Researcher: A lone tryptophan sits in a helix at the binding site of this target, an excisionase family DNA binding protein from Pseudonocardia. The binder is a nanobody, numbered sequentially along its chain.

Target: MSGVPDRLLNSSELAELLHVNVKTVQRWVRAGRIRPTMTTPGGQYRFSLDDVREQLGQPRRRPDAD

Starting nanobody: QVQLVESGGGLVRPGGSLRLSCAASGSIDDGIILGWYRQAPGKQRELVARIIGGLVLDYADSVKGRFTISRDNAKNAVYLQMNSLKPEDTAVYYCNARDIFNPKDDYWGQGTQVTVSS

Modeller: That tryptophan is the target's Trp28. Every structure here is a computer model, and every effect on binding is predicted from those models, not measured.

Researcher: The first step mutates the binder's leucine 57 to serine. This CDR2 leucine rests against target Arg53 and Leu56.

Modeller: The predicted effect is negative, and the complex has no reliable pose. Serine is probably too small and polar to cover that surface. Leucine stays.

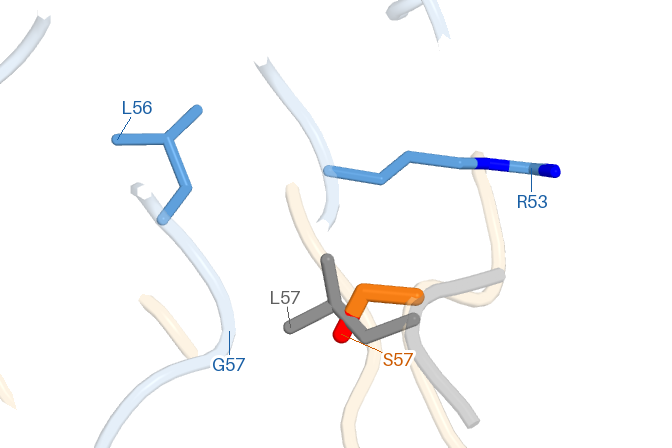
Leucine 57 to serine near target Arg53, Leu56 and Gly57, with the old side chain gray, the new one orange and target residues blue. Only one of the repeated predictions is pictured each time, with dashes for its possible hydrogen bonds; the discussion ignores those that don't recur across predictions.

Researcher: What about valine 56 to isoleucine with phenylalanine 101 to aspartate? The valine's backbone hydrogen-bonds to target Arg53, while the CDR3 phenylalanine lies against target Arg27, Trp28, Ala31 and Arg33.

Modeller: The pair ranks better and becomes the best design so far. Ile56 keeps the backbone bond, and Asp101 forms a salt bridge with target Arg27. An acid plausibly suits this arginine-rich patch, though either mutation could be responsible.

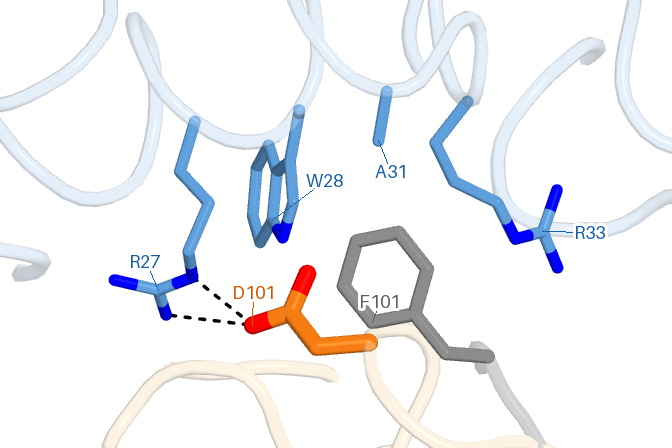
Phenylalanine 101 to aspartate, with target Arg27, Trp28, Ala31 and Arg33.

Researcher: Next come isoleucine 52 to leucine and isoleucine 100 to phenylalanine. Both isoleucines touch target Trp28, and Ile100 also meets target Arg33.

Modeller: Predicted affinity rises, so both carry forward. Leu52 settles against target Leu18 and Leu56, while Phe100 reaches Trp28, Arg33, Ile34 and Leu56 on the target. The binder's Gly54 switches its backbone bond from target Leu18 to Leu17, and Asp101 gains a hydrogen bond to target Trp28. Together the mutations seem to fill the hydrophobic surface more fully.

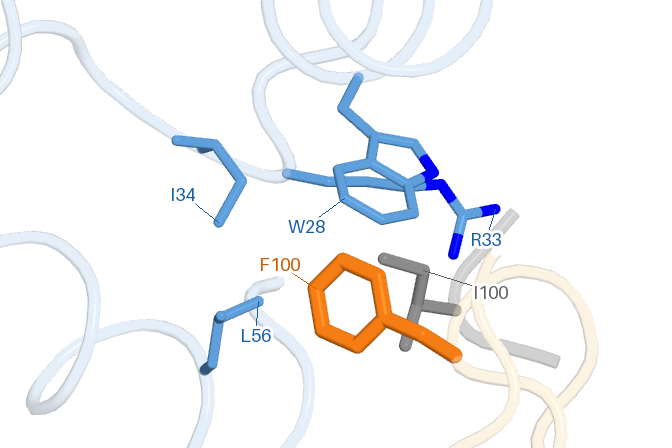
Isoleucine 100 to phenylalanine, with target Trp28, Arg33, Ile34 and Leu56.

Researcher: And glycine 31 to aspartate with leucine 52 to asparagine? The CDR1 glycine grazes target Val20 and Trp28, and the leucine contacts target Leu18 and Leu56.

Modeller: Computed binding goes down sharply, with no dependable pose, and neither is kept. Both put polar groups against hydrophobic residues, a likely cost that can't be divided between them.

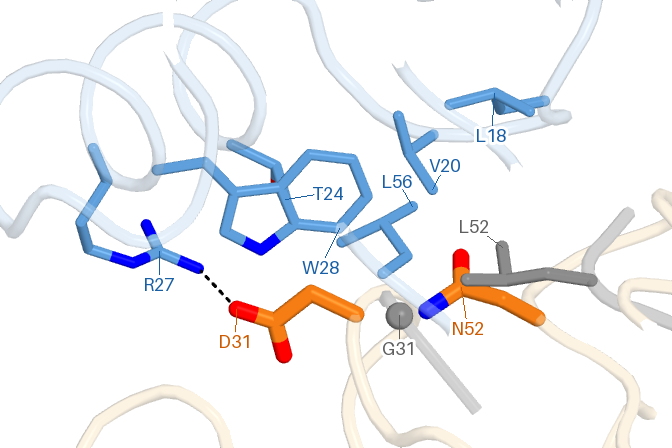
Leucine 52 to asparagine and glycine 31 to aspartate, with target Leu18, Val20, Trp28 and Leu56.

Researcher: How does aspartate 30 to serine fare? The aspartate touches target Val20 and hydrogen-bonds to target Thr24 and the backbone of Asn21.

Modeller: It is predicted to be neutral and isn't adopted. Serine retains only the Val20 contact, which suggests those hydrogen bonds add little, perhaps because water can replace them.

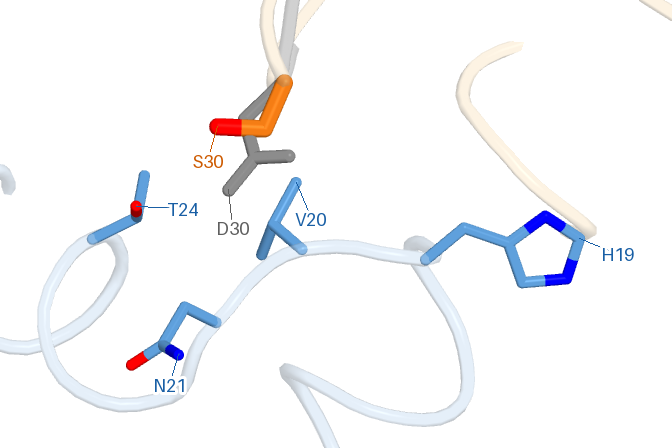
Aspartate 30 to serine, with target His19, Val20, Asn21 and Thr24.

Researcher: Then arginine 50 to isoleucine, in CDR2. The arginine lies against target Gly57 and hydrogen-bonds to its backbone.

Modeller: This is predicted to be beneficial and joins the best design so far. Ile50 only brushes Gly57, while the binder's Leu55 gains contact with target Leu49. Shedding a positive charge near an arginine-rich target may outweigh the lost bond.

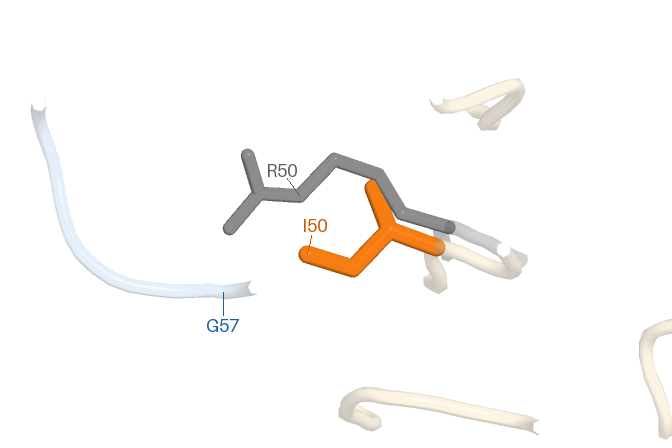
Arginine 50 to isoleucine, with target Gly57.

Researcher: Consider glycine 31 to phenylalanine with aspartate 101 to glutamate. The glycine skims target Val20 and Trp28, and the aspartate binds target Arg27 and Trp28.

Modeller: The variant ranks far worse, lacks a trustworthy pose and is dropped. A ring may not fit at position 31, or the longer acid may misplace its charge.

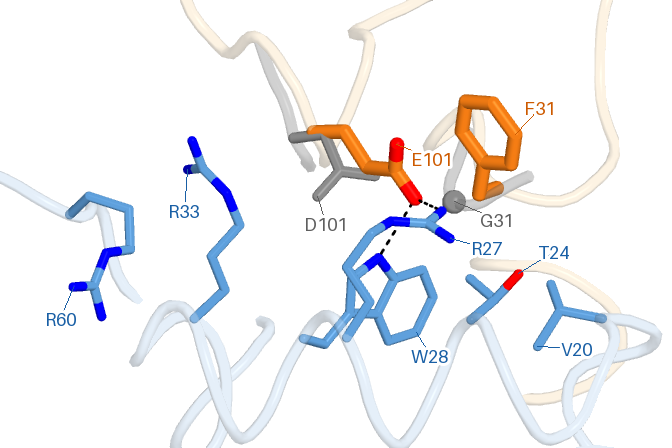
Aspartate 101 to glutamate and glycine 31 to phenylalanine, with target Val20, Thr24, Arg27 and Trp28.

Researcher: What of isoleucine 33 to histidine with aspartate 101 to tryptophan? The CDR1 isoleucine lightly touches target Leu56, and the aspartate still holds target Arg27 and Trp28.

Modeller: The predicted effect is strongly negative, so both are discarded. With the pose uncertain, I can only suggest that tryptophan crowds the site while giving up the salt bridge, or that histidine is too polar beside Leu56.

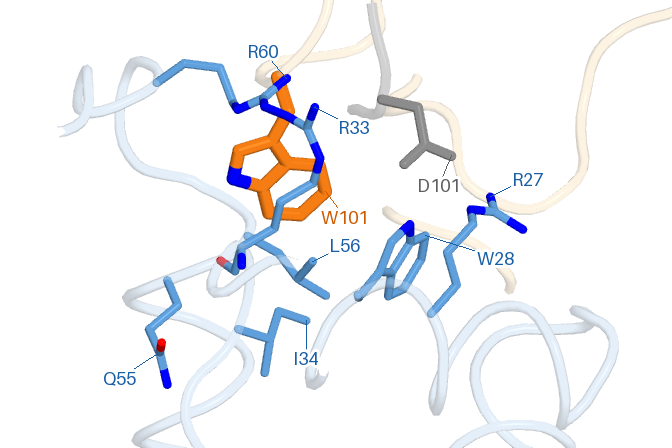
Aspartate 101 to tryptophan, laid onto the earlier design's pose, with target Arg27, Trp28 and Arg33.

Researcher: Now aspartate 99 to leucine, at a CDR3 position without lasting target contact.

Modeller: Predicted affinity holds steady, and aspartate stays. Leucine doesn't engage the target either, probably explaining the indifference despite small contact gains elsewhere.

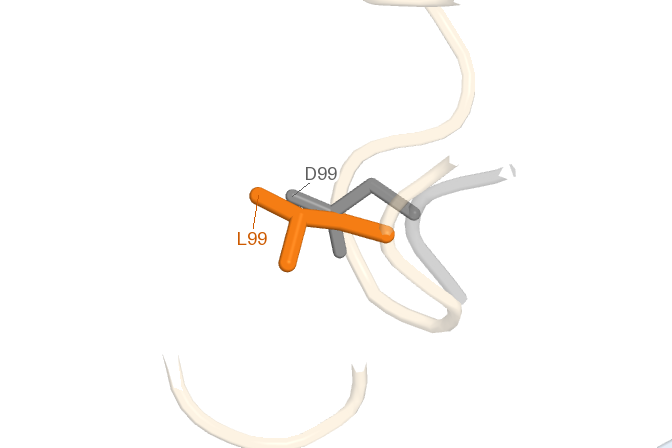
Aspartate 99 to leucine, with no target residue close enough to draw.

Researcher: What does glycine 31 to serine do, given the glycine's slight contact with target Val20 and Trp28?

Modeller: It ranks worse and is set aside. Serine hydrogen-bonds to Trp28, but the binder's Gly54 and Leu55 lose target Leu17, and Asp101 no longer nestles against Trp28. Even a small side chain seems to shift the neighboring loops.

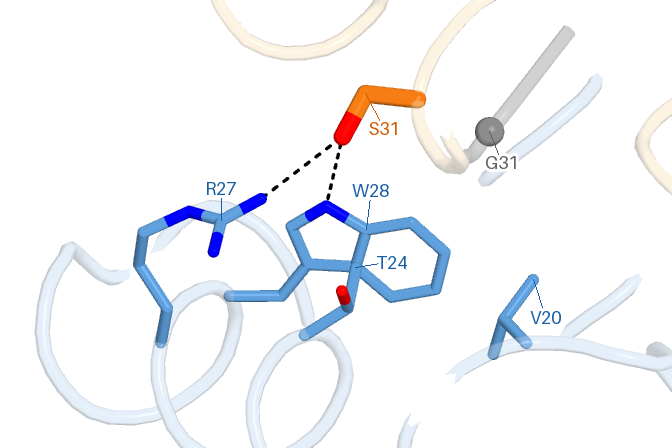
Glycine 31 to serine, with target Val20, Thr24, Arg27 and Trp28.

Researcher: And leucine 57 to tyrosine, where the leucine covers target Arg53 and Leu56?

Modeller: Predicted affinity falls steeply and no convincing pose emerges, so leucine remains. Since serine also loses here, the spot appears to prefer a medium-sized aliphatic side chain.

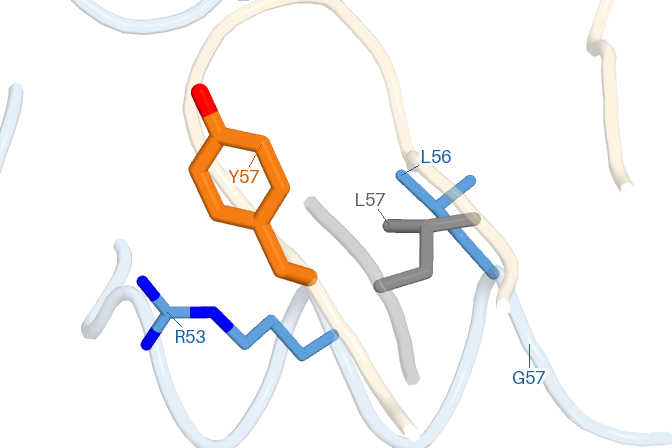
Leucine 57 to tyrosine, laid onto the earlier design's pose, with target Arg53, Leu56 and Gly57.

Researcher: Take phenylalanine 100 to isoleucine with aspartate 101 to serine. The ring touches target Trp28, Arg33, Ile34, Leu56 and Arg60, while the aspartate binds target Arg27 and Trp28.

Modeller: Computed binding is essentially unchanged, and the pair isn't kept. Ile100 still contacts Trp28, Arg33 and Leu56 and adds a backbone bond to Arg33. Ser101 preserves the hydrogen bond to Trp28 without the salt bridge. Apparently neither the ring nor the charge is indispensable.

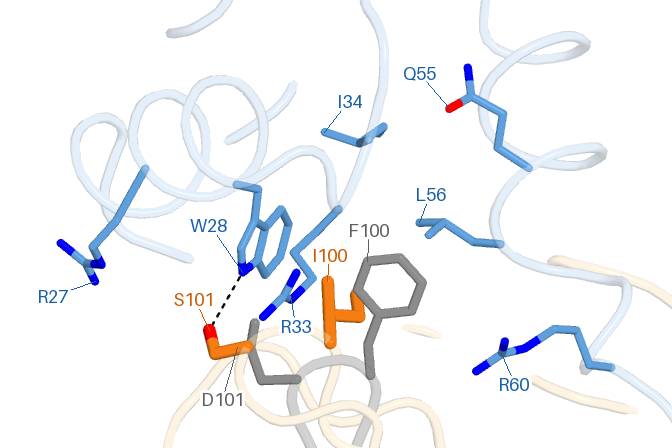
Phenylalanine 100 to isoleucine and aspartate 101 to serine, with target Arg27, Trp28, Arg33, Ile34 and Leu56.

Researcher: What happens with arginine 98 to serine? This CDR3 arginine loosely borders the target from Leu56 through Pro59.

Modeller: Computed binding goes up, making this the best design so far. Ser98 touches and hydrogen-bonds to target Arg60, which also gains a hydrogen bond from framework Tyr37 and contact with framework Leu47. The binder's Asp58 meets target Arg61. Removing a bulky positive side chain probably lets Arg60 settle in.

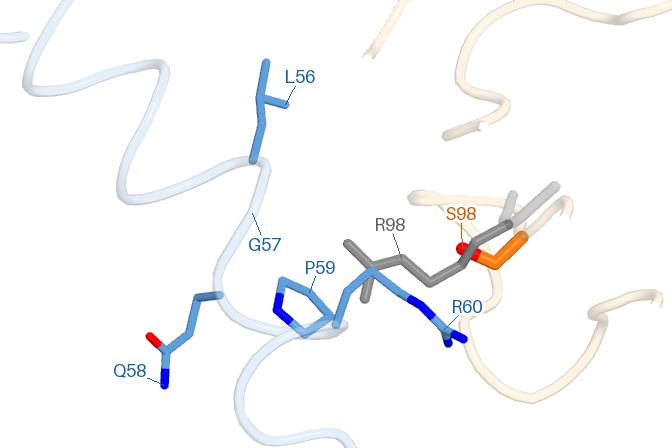
Arginine 98 to serine, with target Leu56, Gly57, Gln58, Pro59 and Arg60.

Researcher: On that background, what about glycine 31 to serine with leucine 34 to methionine? The glycine grazes target Val20 and Trp28, and the leucine has no persistent target contact.

Modeller: The pair is predicted to be deleterious and is dropped. Ser31 hydrogen-bonds to target Arg27 and Trp28, while Met34 stays clear of the target. The binder's Leu52 leaves target Leu18 and its Pro103 leaves target Pro59, so disturbed packing may be the cost.

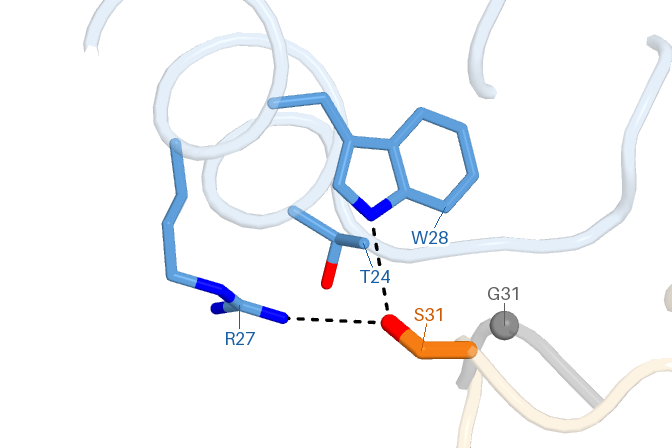
Glycine 31 to serine, with target Thr24, Arg27 and Trp28.

Researcher: And glycine 31 to serine alone, replacing those same light contacts?

Modeller: This time it ranks about level, and glycine stays. Serine again bonds to target Trp28, and the binder's Leu52 trades target Leu18 and Leu56 for Trp28. Methionine may therefore contribute to the previous loss, but serine's new bond brings no predicted gain on either background.

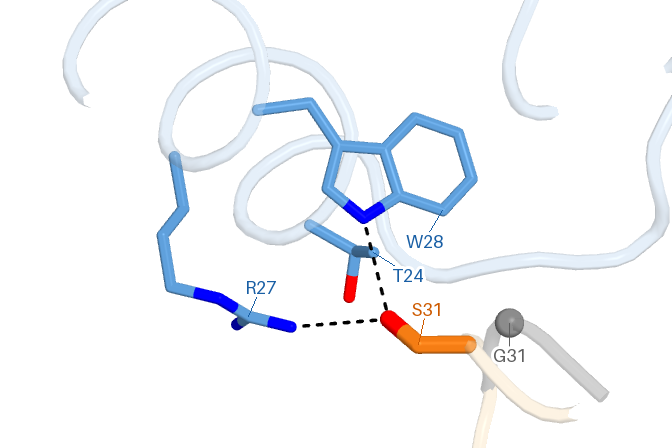
Glycine 31 to serine as a single mutation, with target Thr24, Arg27 and Trp28.

Researcher: Next is aspartate 30 to serine with aspartate 106 to asparagine. Asp30 contacts target Val20, Asn21 and Thr24, while Asp106 in CDR3 forms a salt bridge with target Arg60.

Modeller: The predicted effect is neutral, and neither carries forward. Ser30 keeps only target Val20, and Asn106 merely brushes target Asp66. The binder's Tyr37 now bonds to Arg60's backbone. The salt bridge looks dispensable, perhaps because Arg60 has other partners.

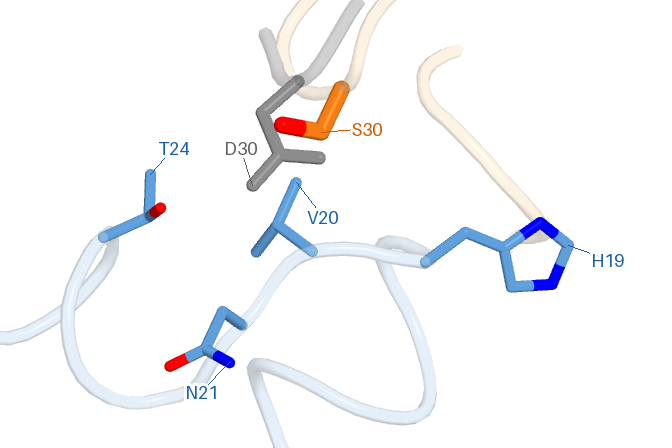
Aspartate 30 to serine, with target His19, Val20, Asn21 and Thr24.

Researcher: How about isoleucine 56 to glycine with aspartate 58 to glutamate? The isoleucine's backbone bonds to target Arg53, and the aspartate lies against target Arg61 in a salt bridge.

Modeller: Predicted affinity falls a long way, so both are rejected. The backbone bond and salt bridge survive, though the binder's Leu47 loses target Arg60 and its Leu55 loses target Leu17. Those contacts hardly explain so large a drop. Glycine may loosen CDR2, but its effect isn't isolated.

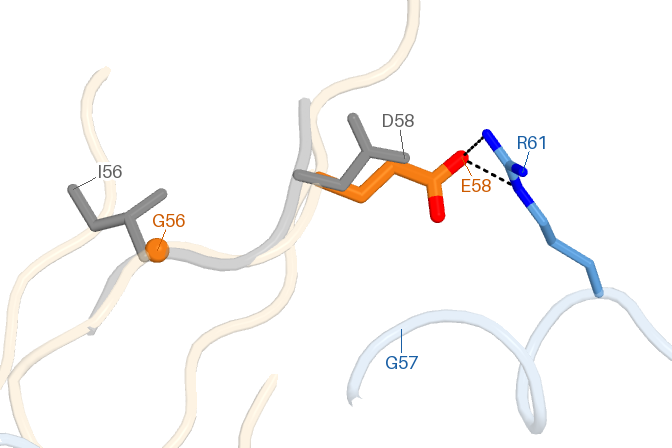
Aspartate 58 to glutamate and isoleucine 56 to glycine, with target Gly57 and Arg61.

Researcher: Which design comes out best overall?

Modeller: The one carrying Ile50, Leu52, Ile56, Ser98, Phe100 and Asp101. It ranks far better than the start, and its predicted interface is confident.

Final nanobody: QVQLVESGGGLVRPGGSLRLSCAASGSIDDGIILGWYRQAPGKQRELVAIILGGLILDYADSVKGRFTISRDNAKNAVYLQMNSLKPEDTAVYYCNASDFDNPKDDYWGQGTQVTVSS

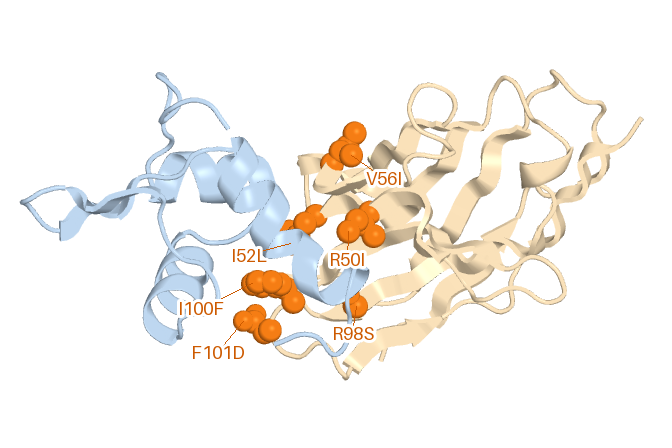
The final complex, with the target pale blue, the binder pale orange and side chains that differ from the start as orange spheres.

Researcher: So what does this target want from a binder?

Modeller: The predictions favor aliphatic side chains at binder positions 52, 55 and 57, covering target Leu17, Leu18, Leu49 and Leu56, with backbone bonds from positions 54 and 56. They favor a hydrophobic residue at 100 against target Trp28 and Arg33, and a short hydrogen-bonding one, aspartate or possibly serine, at 101. Target Arg60 is best given room, with isoleucine at 50, serine at 98 and Tyr37 nearby, while Asp58 pairs with target Arg61. Positions 30, 99 and 106 look tolerant.

They disfavor arginine at 50 or 98, and serine or tyrosine at 57. Glycine is the safest choice at 31. On weaker evidence from paired mutations, they also argue against a polar residue at 52, glycine at 56, and glutamate or tryptophan at 101.